# Mutating a minibinder against a Sphingobacteriaceae signal peptide protein

The target, a Sphingobacteriaceae signal peptide protein (possibly a single domain of it): MKKMIMTLVMLLTTIAIFAQTEPILGKWQNSSGEGRIEIFKKGDHYFGKLYWLKEPNNDQGQPKKDIKNPDKNLQSRNVLGLEILTNFTKDGSTFGGGKIYDPKTGKTYSCKMTLQGTDKLDIRGYVGVSLFGRTDVWTRVK

The starting minibinder: MREYILREIARLRKKIAGASSGEDVESLIDEMSALLKVVVESGDKEAMREFLALGVFLHALYESLDLTDRQKERYLRLKKAISDASMEMLAEQ

Folding the sequences together gives this model.
């Protein structure tokens, strides 16, 4: 009885230690404070969904729709819940090869994300080369 | 118009390769700014991609020189203009 309980406690402690998440995972707020994005991993790739909006509804009190999307079949979907970060792969503190979708303009950019410590994340959007891109700094939501 | 843009890109790449001073950088900023406007007006996405490659060479020159604060500000304005134009013109729709 006591041996089995001690073994279970050590196993749970070991699982918690090995289950420590990667620093990029979790909830992030963009620089404007208008949106919060949850970054998660599927297989070897990283994704991010827009899980919170400061203003989730339009002037008519209805959920904002993805009306700028170039695919008319997608325009009826809600902006809240969109997977705006897709297909990133890790290389050290940098996550590249992915895309970011901006529902305010309907445009998609190549993107790379770079951790600055544990609580800041540089989101650099670009076309062609990252040298001629723009960076937004996201902060961790606790 | 593409042939003109490509000839200007080739000429400016050679000018960058021979450049060594802040005055050279100022002249290149002026010429790159003018060519950027032509590329944007053309709507030619491939010409813009070629222009971005030229921009990489200008950036390497910029990093290699001890420029004044004003020269750095002028270059950073051009860099922002290139970034804004290329992202608008080449973004996936």
């Amino acid at each position: 009885m006591k041996k089995m309980i001690m073994t279970l406690v050590m196993l749970l402690t070991t699982i918690a230690i090995f289950a420590q998440t990667e620093p990029i995972l979790g909830k992030w707020q963009n620089s404007s404070g208008e949106g919060r994005i949850e970054i998660f991993k599927k297989g070897d790739h990283y994704f991010g969904k827009l899980y919170w909006l400061k203003e989730p509804n339009n002037d008519q009190g209805q959920p904002k729709k993805d009306i700028k999307n170039p695919d008319k079949n997608l325009q009826s979907r809600n902006v809240l819940g969109l997977e705006i970060l897709t297909n990133f792969t890790k290389d050290g503190s940098t996550f590249g090869g992915g895309k970011i979708y901006d529902p305010k303009t309907g445009k998609t950019y190549s993107c790379k994300m770079t951790l600055q410590g544990t609580d800041k994340l540089d989101i650099r959007g670009y076309v062609g080369v990252s040298l001629f891109g723009r960076t937004d700094v996201w902060t961790r939501v606790k | 118009m593409r042939e003109y843009i490509l000839r200007e890109i080739a000429r400016l790449r050679k000018k960058i390769a021979g450049a060594s001073s802040g005055e050279d950088v100022e002249s290149l900023i002026d010429e790159m700014s003018a060519l950027l406007k032509v590329v944007v007006e053309s709507g030619d996405k491939e010409a813009m991609r070629e222009f971005l490659a030229l921009g990489v060479f200008l950036h390497a020159l910029y990093e290699s020189l001890d420029l004044t604060d004003r020269q750095k500000e002028r270059y950073l304005r051009l860099k922002k203009a290139i970034s804004d134009a290329s992202m608008e013109m080449l973004a996936e729709q």

All structures and changes in binding described here were predicted by computation, and none was measured.

## Round 1: p.Gly55Phe/p.Ala91Leu

This pair ranked far lower than the starting design. The binder's Gly55, in helix 3, had grazed the target's Leu131 and Phe132, while Ala91, in the binder's C-terminal loop, had rested against the target's Lys107 and Tyr109. With both enlarged, the binder could not be placed reliably. Crowding is a plausible cause, though either mutation could have been responsible.

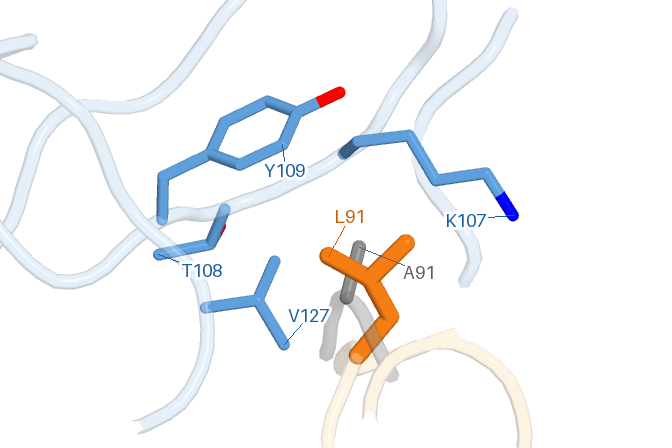
The binder's p.Ala91Leu beside the target's Lys107, Thr108, Tyr109 and Val127, with the old side chain gray, the new one orange and target residues blue. In every panel, a dashed line is a polar contact in that particular model; the text goes by what most predictions agree on, which may be fewer bonds.

## Round 2: p.Glu92Val

The mutant ranked level with the incumbent, which was still the starting design. Glu92, in the terminal loop, had formed a salt bridge with the target's Lys99 and a backbone-to-backbone hydrogen bond with its Thr108. Valine lost the bridge but retained the backbone bond, suggesting that the charge contributed little.

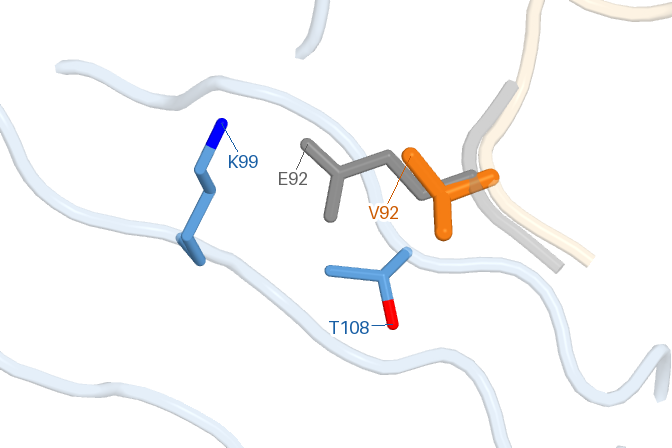
p.Glu92Val near the target's Lys99 and Thr108.

## Round 3: p.Met87Trp

The predicted effect was negative. From helix 4, Met87 had nestled against the target's Tyr109, Gly125, Tyr126, Gly133 and Arg134. Tryptophan added a hydrogen bond to Tyr109 but lost the packing with Tyr126 and Gly133. A flexible methionine probably followed this surface better than a broad, rigid ring could.

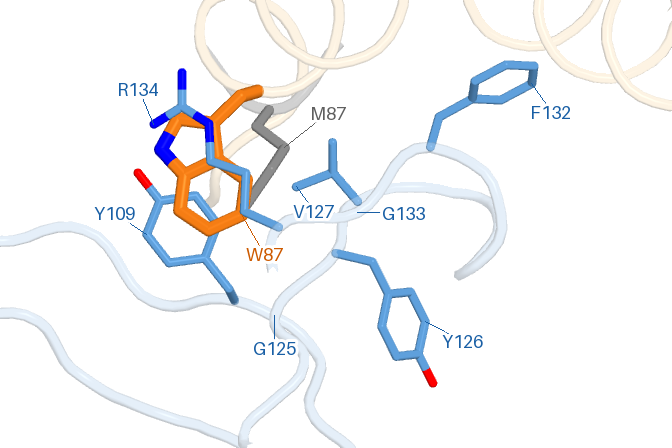
p.Met87Trp among the target's Tyr109, Gly125, Tyr126, Gly133 and Arg134.

## Round 4: p.Leu90Asp

The ranking hardly moved. Leu90, at the end of helix 4, had leaned on the target's Val127, and aspartate did too, although the binder's Glu92 lost its bridge to Lys99. Since a charged group could stand in for leucine, this contact was probably not deeply buried.

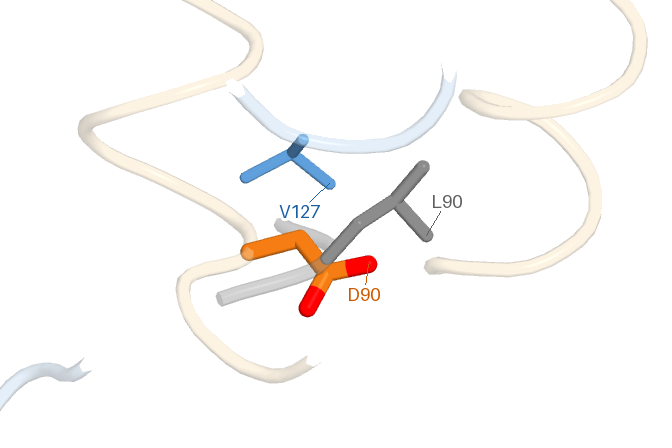
p.Leu90Asp next to the target's Val127.

## Round 5: p.Gly55Ile/p.Leu90Trp

By the score, this design was greatly inferior. No dependable binding arrangement emerged to replace the contacts of Gly55 with the target's Leu131 and Phe132, and of Leu90 with its Val127. As in round 1, a bulky residue had replaced Gly55, which hints at a lack of room there. Both rounds included a second enlargement, however, so this remained an inference.

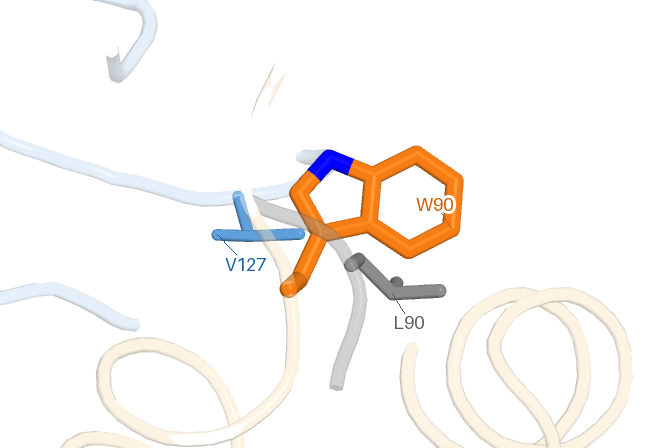
p.Leu90Trp next to the target's Val127.

## Round 6: p.Glu88Ile/p.Ala91Ile

These mutations ranked lower than the incumbent. Glu88, in helix 4, had made a salt bridge with the target's Lys107, whereas isoleucine found no lasting partner. Ile91 kept alanine's contacts with Lys107 and Tyr109 and also reached Val127, but the binder's Glu92 lost both its Lys99 bridge and its backbone bond to Thr108. One or both isoleucines may have pushed the tail out of position.

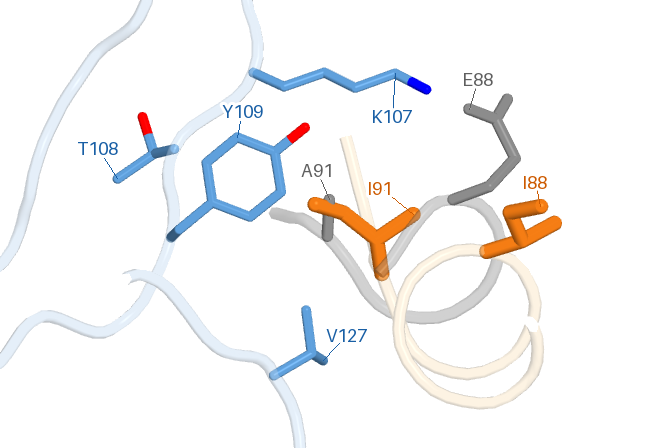
p.Glu88Ile/p.Ala91Ile with the target's Lys107, Thr108, Tyr109 and Val127.

## Round 7: p.Ala91Gly

The predicted effect was neutral. Without alanine's methyl group, the packing against the target's Lys107 and Tyr109 faded to light contact with those residues, Thr108 and Val127. Meanwhile the binder's Met87 gained a backbone hydrogen bond to Tyr109, which may have compensated.

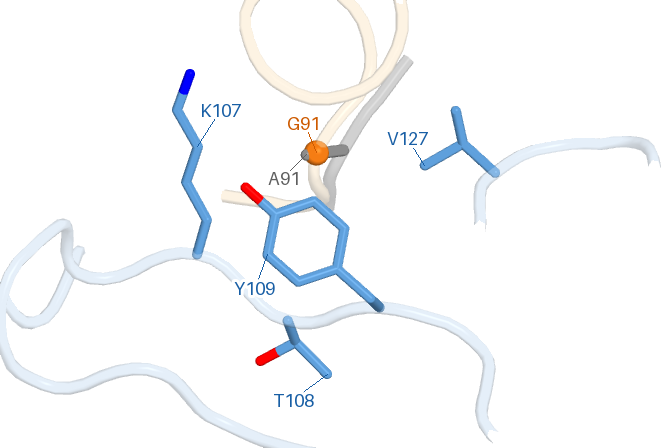
p.Ala91Gly facing the target's Lys107, Thr108, Tyr109 and Val127.

## Round 8: p.Leu52Tyr/p.Gln93Arg

The result was inferior by the score. Leu52, in helix 3, had sat against the target's Phe132. Tyrosine kept that contact, added packing with Val129 and hydrogen-bonded to the backbone of Val127 and Val129. At the binder's C-terminus, Gln93 had brushed the target's Pro70, Gly106 and Lys107, and arginine settled against Pro70. These richer contacts did not explain the drop, and neither mutation was tested alone.

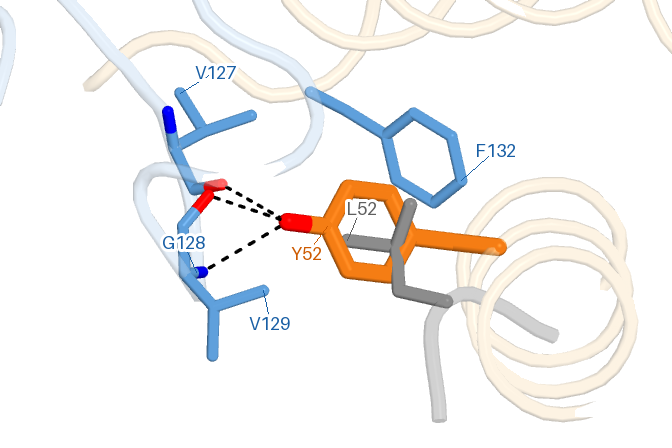
p.Leu52Tyr beside the target's Val127, Gly128, Val129 and Phe132.

## Round 9: p.Glu92Leu

Leucine ranked about even with glutamate. It kept the backbone bond to the target's Thr108 and exchanged the salt bridge for packing against Lys99, Thr108 and Tyr109, while the binder's Gln93 moved up against Pro70. The extra nonpolar contact brought no predicted advantage, as might be expected near a mobile chain end.

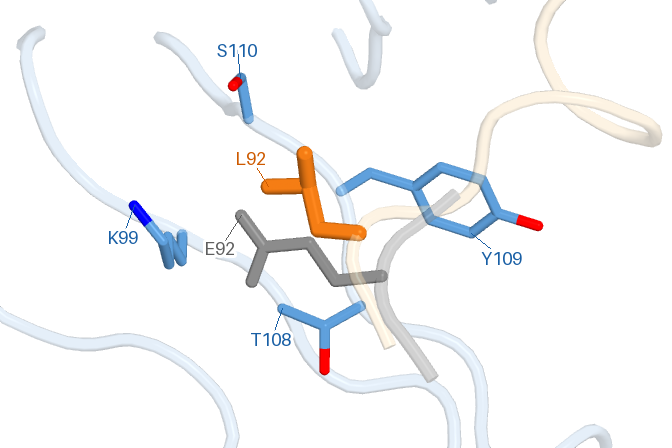
p.Glu92Leu with the target's Lys99, Thr108, Tyr109 and Ser110.

## Round 10: p.Glu88Gln/p.Glu92His

Together these had a negative predicted effect. The salt bridges to the target's Lys107 and Lys99 both disappeared, leaving Gln88 with a backbone hydrogen bond to Lys107 and His92 with the one to Thr108. Removing both negative charges beside these lysines may have weakened the predicted attraction, though the individual contributions were not separated.

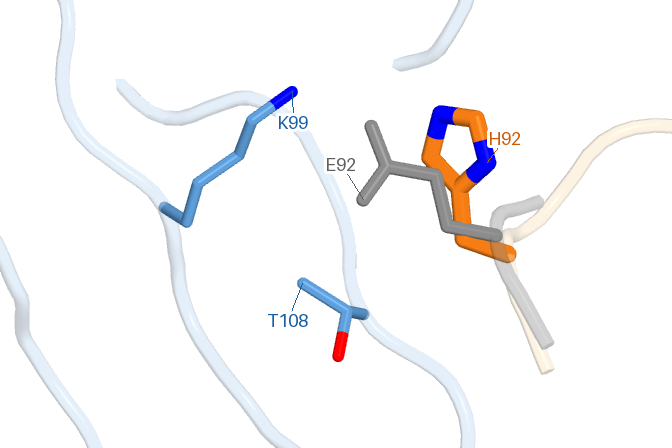
p.Glu92His near the target's Lys99 and Thr108.

## Round 11: p.Glu92Asp

By the score, this was a draw. Aspartate preserved the charge and the backbone bond to the target's Thr108, but did not bridge to Lys99, presumably because it is shorter. Once again, that bridge appeared dispensable.

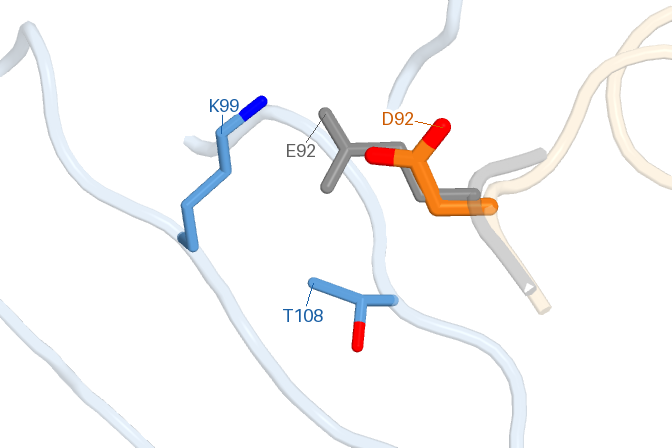
p.Glu92Asp near the target's Lys99 and Thr108.

## Round 12: p.Glu88Asp/p.Glu92Ala

The pair ranked about the same as the incumbent. Both salt bridges were lost, while Asp88 made a backbone hydrogen bond to the target's Lys107 and Ala92 kept the one to Thr108. The binder's Ser83 also gained packing with the target's Gly133 and a hydrogen bond to its backbone. That gain, or the charge retained at 88, might explain the difference from round 10, which therefore could not be put down to broken bridges alone.

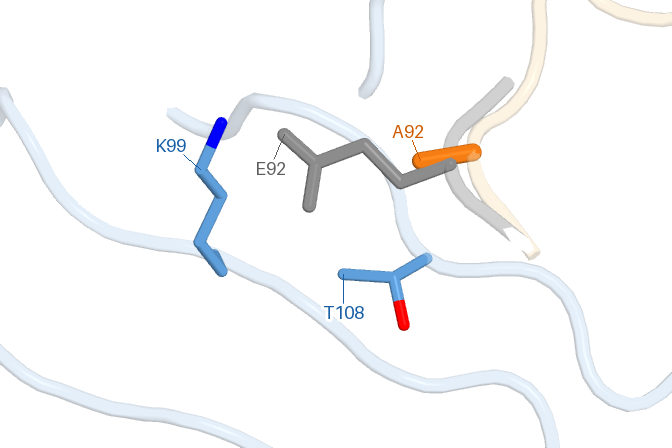
p.Glu92Ala near the target's Lys99 and Thr108.

## Round 13: p.Ile82Leu/p.Glu88Leu

This combination ranked lower. In helix 4, Leu82 lay against the target's Phe132 as isoleucine had, but Leu88 traded the Lys107 salt bridge for a glancing contact. As in round 6, a hydrophobic residue at 88 may have been a poor neighbor for lysine, although the new shape at 82 could also have mattered.

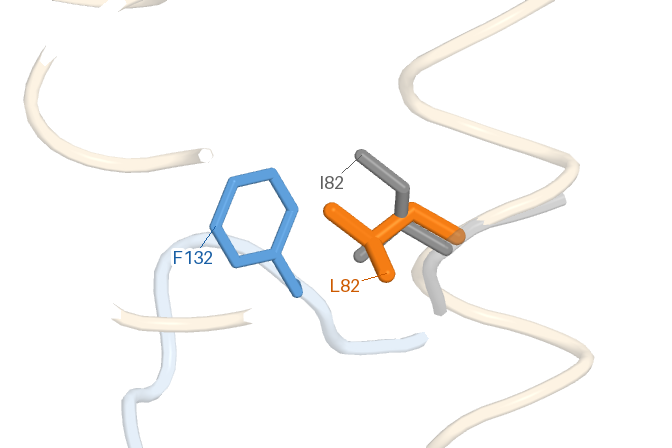
p.Ile82Leu against the target's Phe132.

## Round 14: p.Leu90His

No real predicted effect appeared. Histidine took over leucine's contact with the target's Val127. The binder's Met87 gained a backbone hydrogen bond to Tyr109, while Ala91 lost its packing with that tyrosine. As with aspartate, position 90 seemed to tolerate a polar side chain.

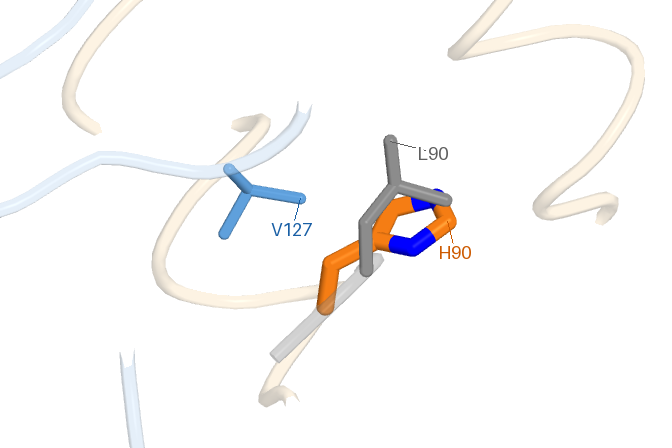
p.Leu90His next to the target's Val127.

## Round 15: p.Gln71Tyr/p.Lys80Ser

This design ranked higher and became the incumbent. Neither Gln71 nor Lys80, both in helix 4, had engaged the target consistently, and Tyr71 did not either. Ser80, however, hydrogen-bonded to the target's Arg134, with its backbone also taking part, while the binder's Lys79 lost its bond to the Leu131 backbone.

Serine is a plausible source of the gain, since it put a small polar group near the arginine in place of a like charge. It was never tested alone, so an indirect contribution from Tyr71 remained possible.

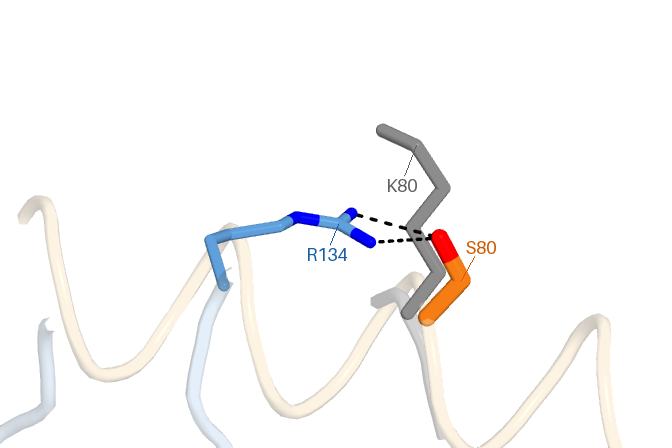
p.Lys80Ser beside the target's Arg134.

## Round 16: p.Glu92Asp

On the new incumbent, which carried Tyr71 and Ser80, the predicted effect was negligible. Aspartate kept the backbone bond to the target's Thr108 but gave up the packing with it and the Lys99 bridge. The binder's Glu88 also lost a backbone bond to Lys107 that it had in this incumbent. The outcome echoed round 11.

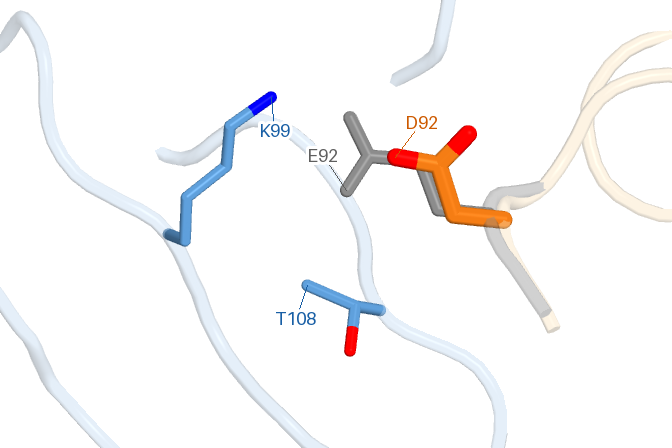
p.Glu92Asp with the target's Lys99 and Thr108.

## Round 17: p.Leu52Gln/p.Leu58Phe

These helix 3 mutations left the ranking essentially unchanged. Gln52 kept leucine's contact with the target's Phe132, reached Val129 and hydrogen-bonded to the Val127 backbone. Position 58 made no persistent contact before or after. The cost of taking a polar amide out of water may have offset the new bond.

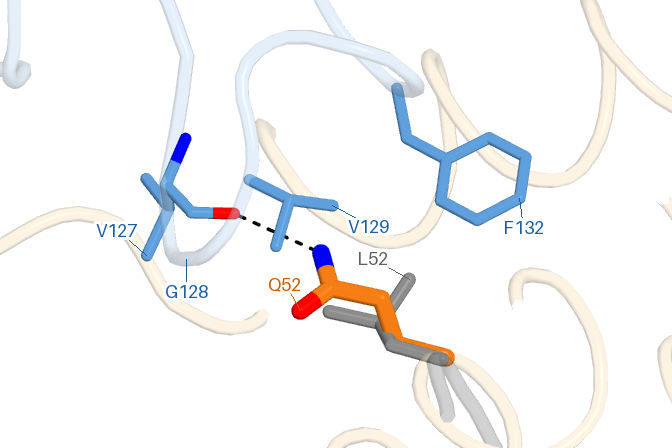
p.Leu52Gln beside the target's Val127, Gly128, Val129 and Phe132.

## Round 18: p.Ser86Ala/p.Glu88Gly

The design was neither superior nor inferior by the score. In helix 4, Ser86 had skimmed the target's Val127 and Phe132, and alanine skimmed only Val127. Gly88 lost the salt bridge to Lys107 but kept the backbone bond. Elsewhere, the binder's Met87 lost its packing with Tyr126, and Gln93 its packing with Lys107. In this setting, even the charge at 88 appeared optional.

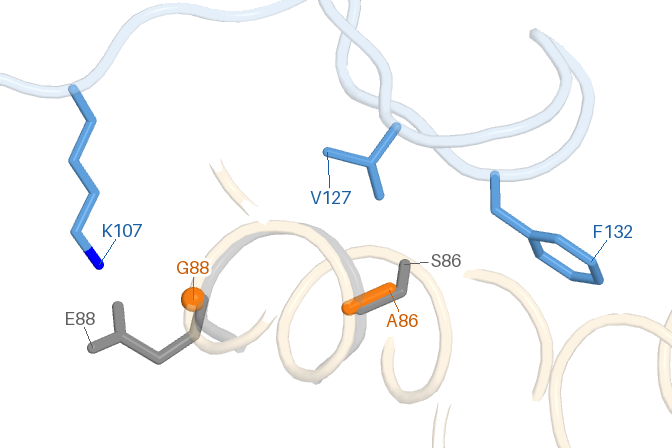
p.Ser86Ala/p.Glu88Gly with the target's Lys107, Val127 and Phe132.

## Round 19: p.Leu52Met

Methionine was superior by the score, and this design became the incumbent. Like leucine, it lay against the target's Phe132, so no new partner explained the gain. Its unbranched, flexible chain and polarizable sulfur may have fitted the aromatic ring better. As the only mutation in the round, it could be credited directly.

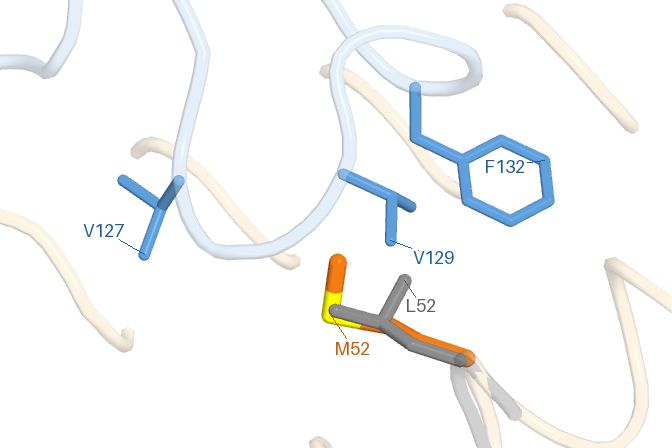
p.Leu52Met beside the target's Val127, Val129 and Phe132.

## What this target wants from a binder

The best design overall carried p.Leu52Met/p.Gln71Tyr/p.Lys80Ser and ranked higher than the start, with a confidently predicted interface.

Its sequence: MREYILREIARLRKKIAGASSGEDVESLIDEMSALLKVVVESGDKEAMREFMALGVFLHALYESLDLTDRYKERYLRLKSAISDASMEMLAEQ

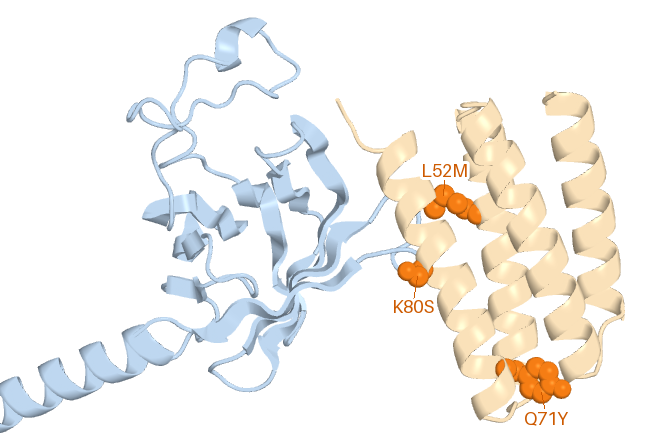
The final complex, with the target pale blue, the binder pale orange and the side chains that differ from the start as orange spheres.

The predictions favor nonpolar packing around the target's Leu131 and Phe132 loop. The binder's Met52, Lys79, Ile82 and Ser83 surrounded Phe132, while His59 and Lys79 met Leu131. Methionine was preferred at 52, where designs offering extra hydrogen bonds brought no gain. It was also preferred over tryptophan at 87, spanning the target's Tyr109, Gly125, Tyr126, Gly133 and Arg134.

Near the target's Arg134, the predictions favor small polar or acidic partners. Ser80, introduced with Tyr71, hydrogen-bonded to it, Asp84 formed a salt bridge, and Ser83 bonded to the adjacent Gly133 backbone.

Toward the binder's C-terminus, the predictions are more permissive. Position 90 accepted leucine, aspartate or histidine against the target's Val127. At 92, no single substitution changed the ranking appreciably, and all kept the backbone bond to Thr108. Glutamate, aspartate or glycine served at 88, and alanine or glycine at 91.

The predictions argue against bulk at 55 or 91, and against isoleucine, leucine or glutamine at 88. Each of those was tried only alongside another mutation, so these cautions are less certain than the one against tryptophan at 87.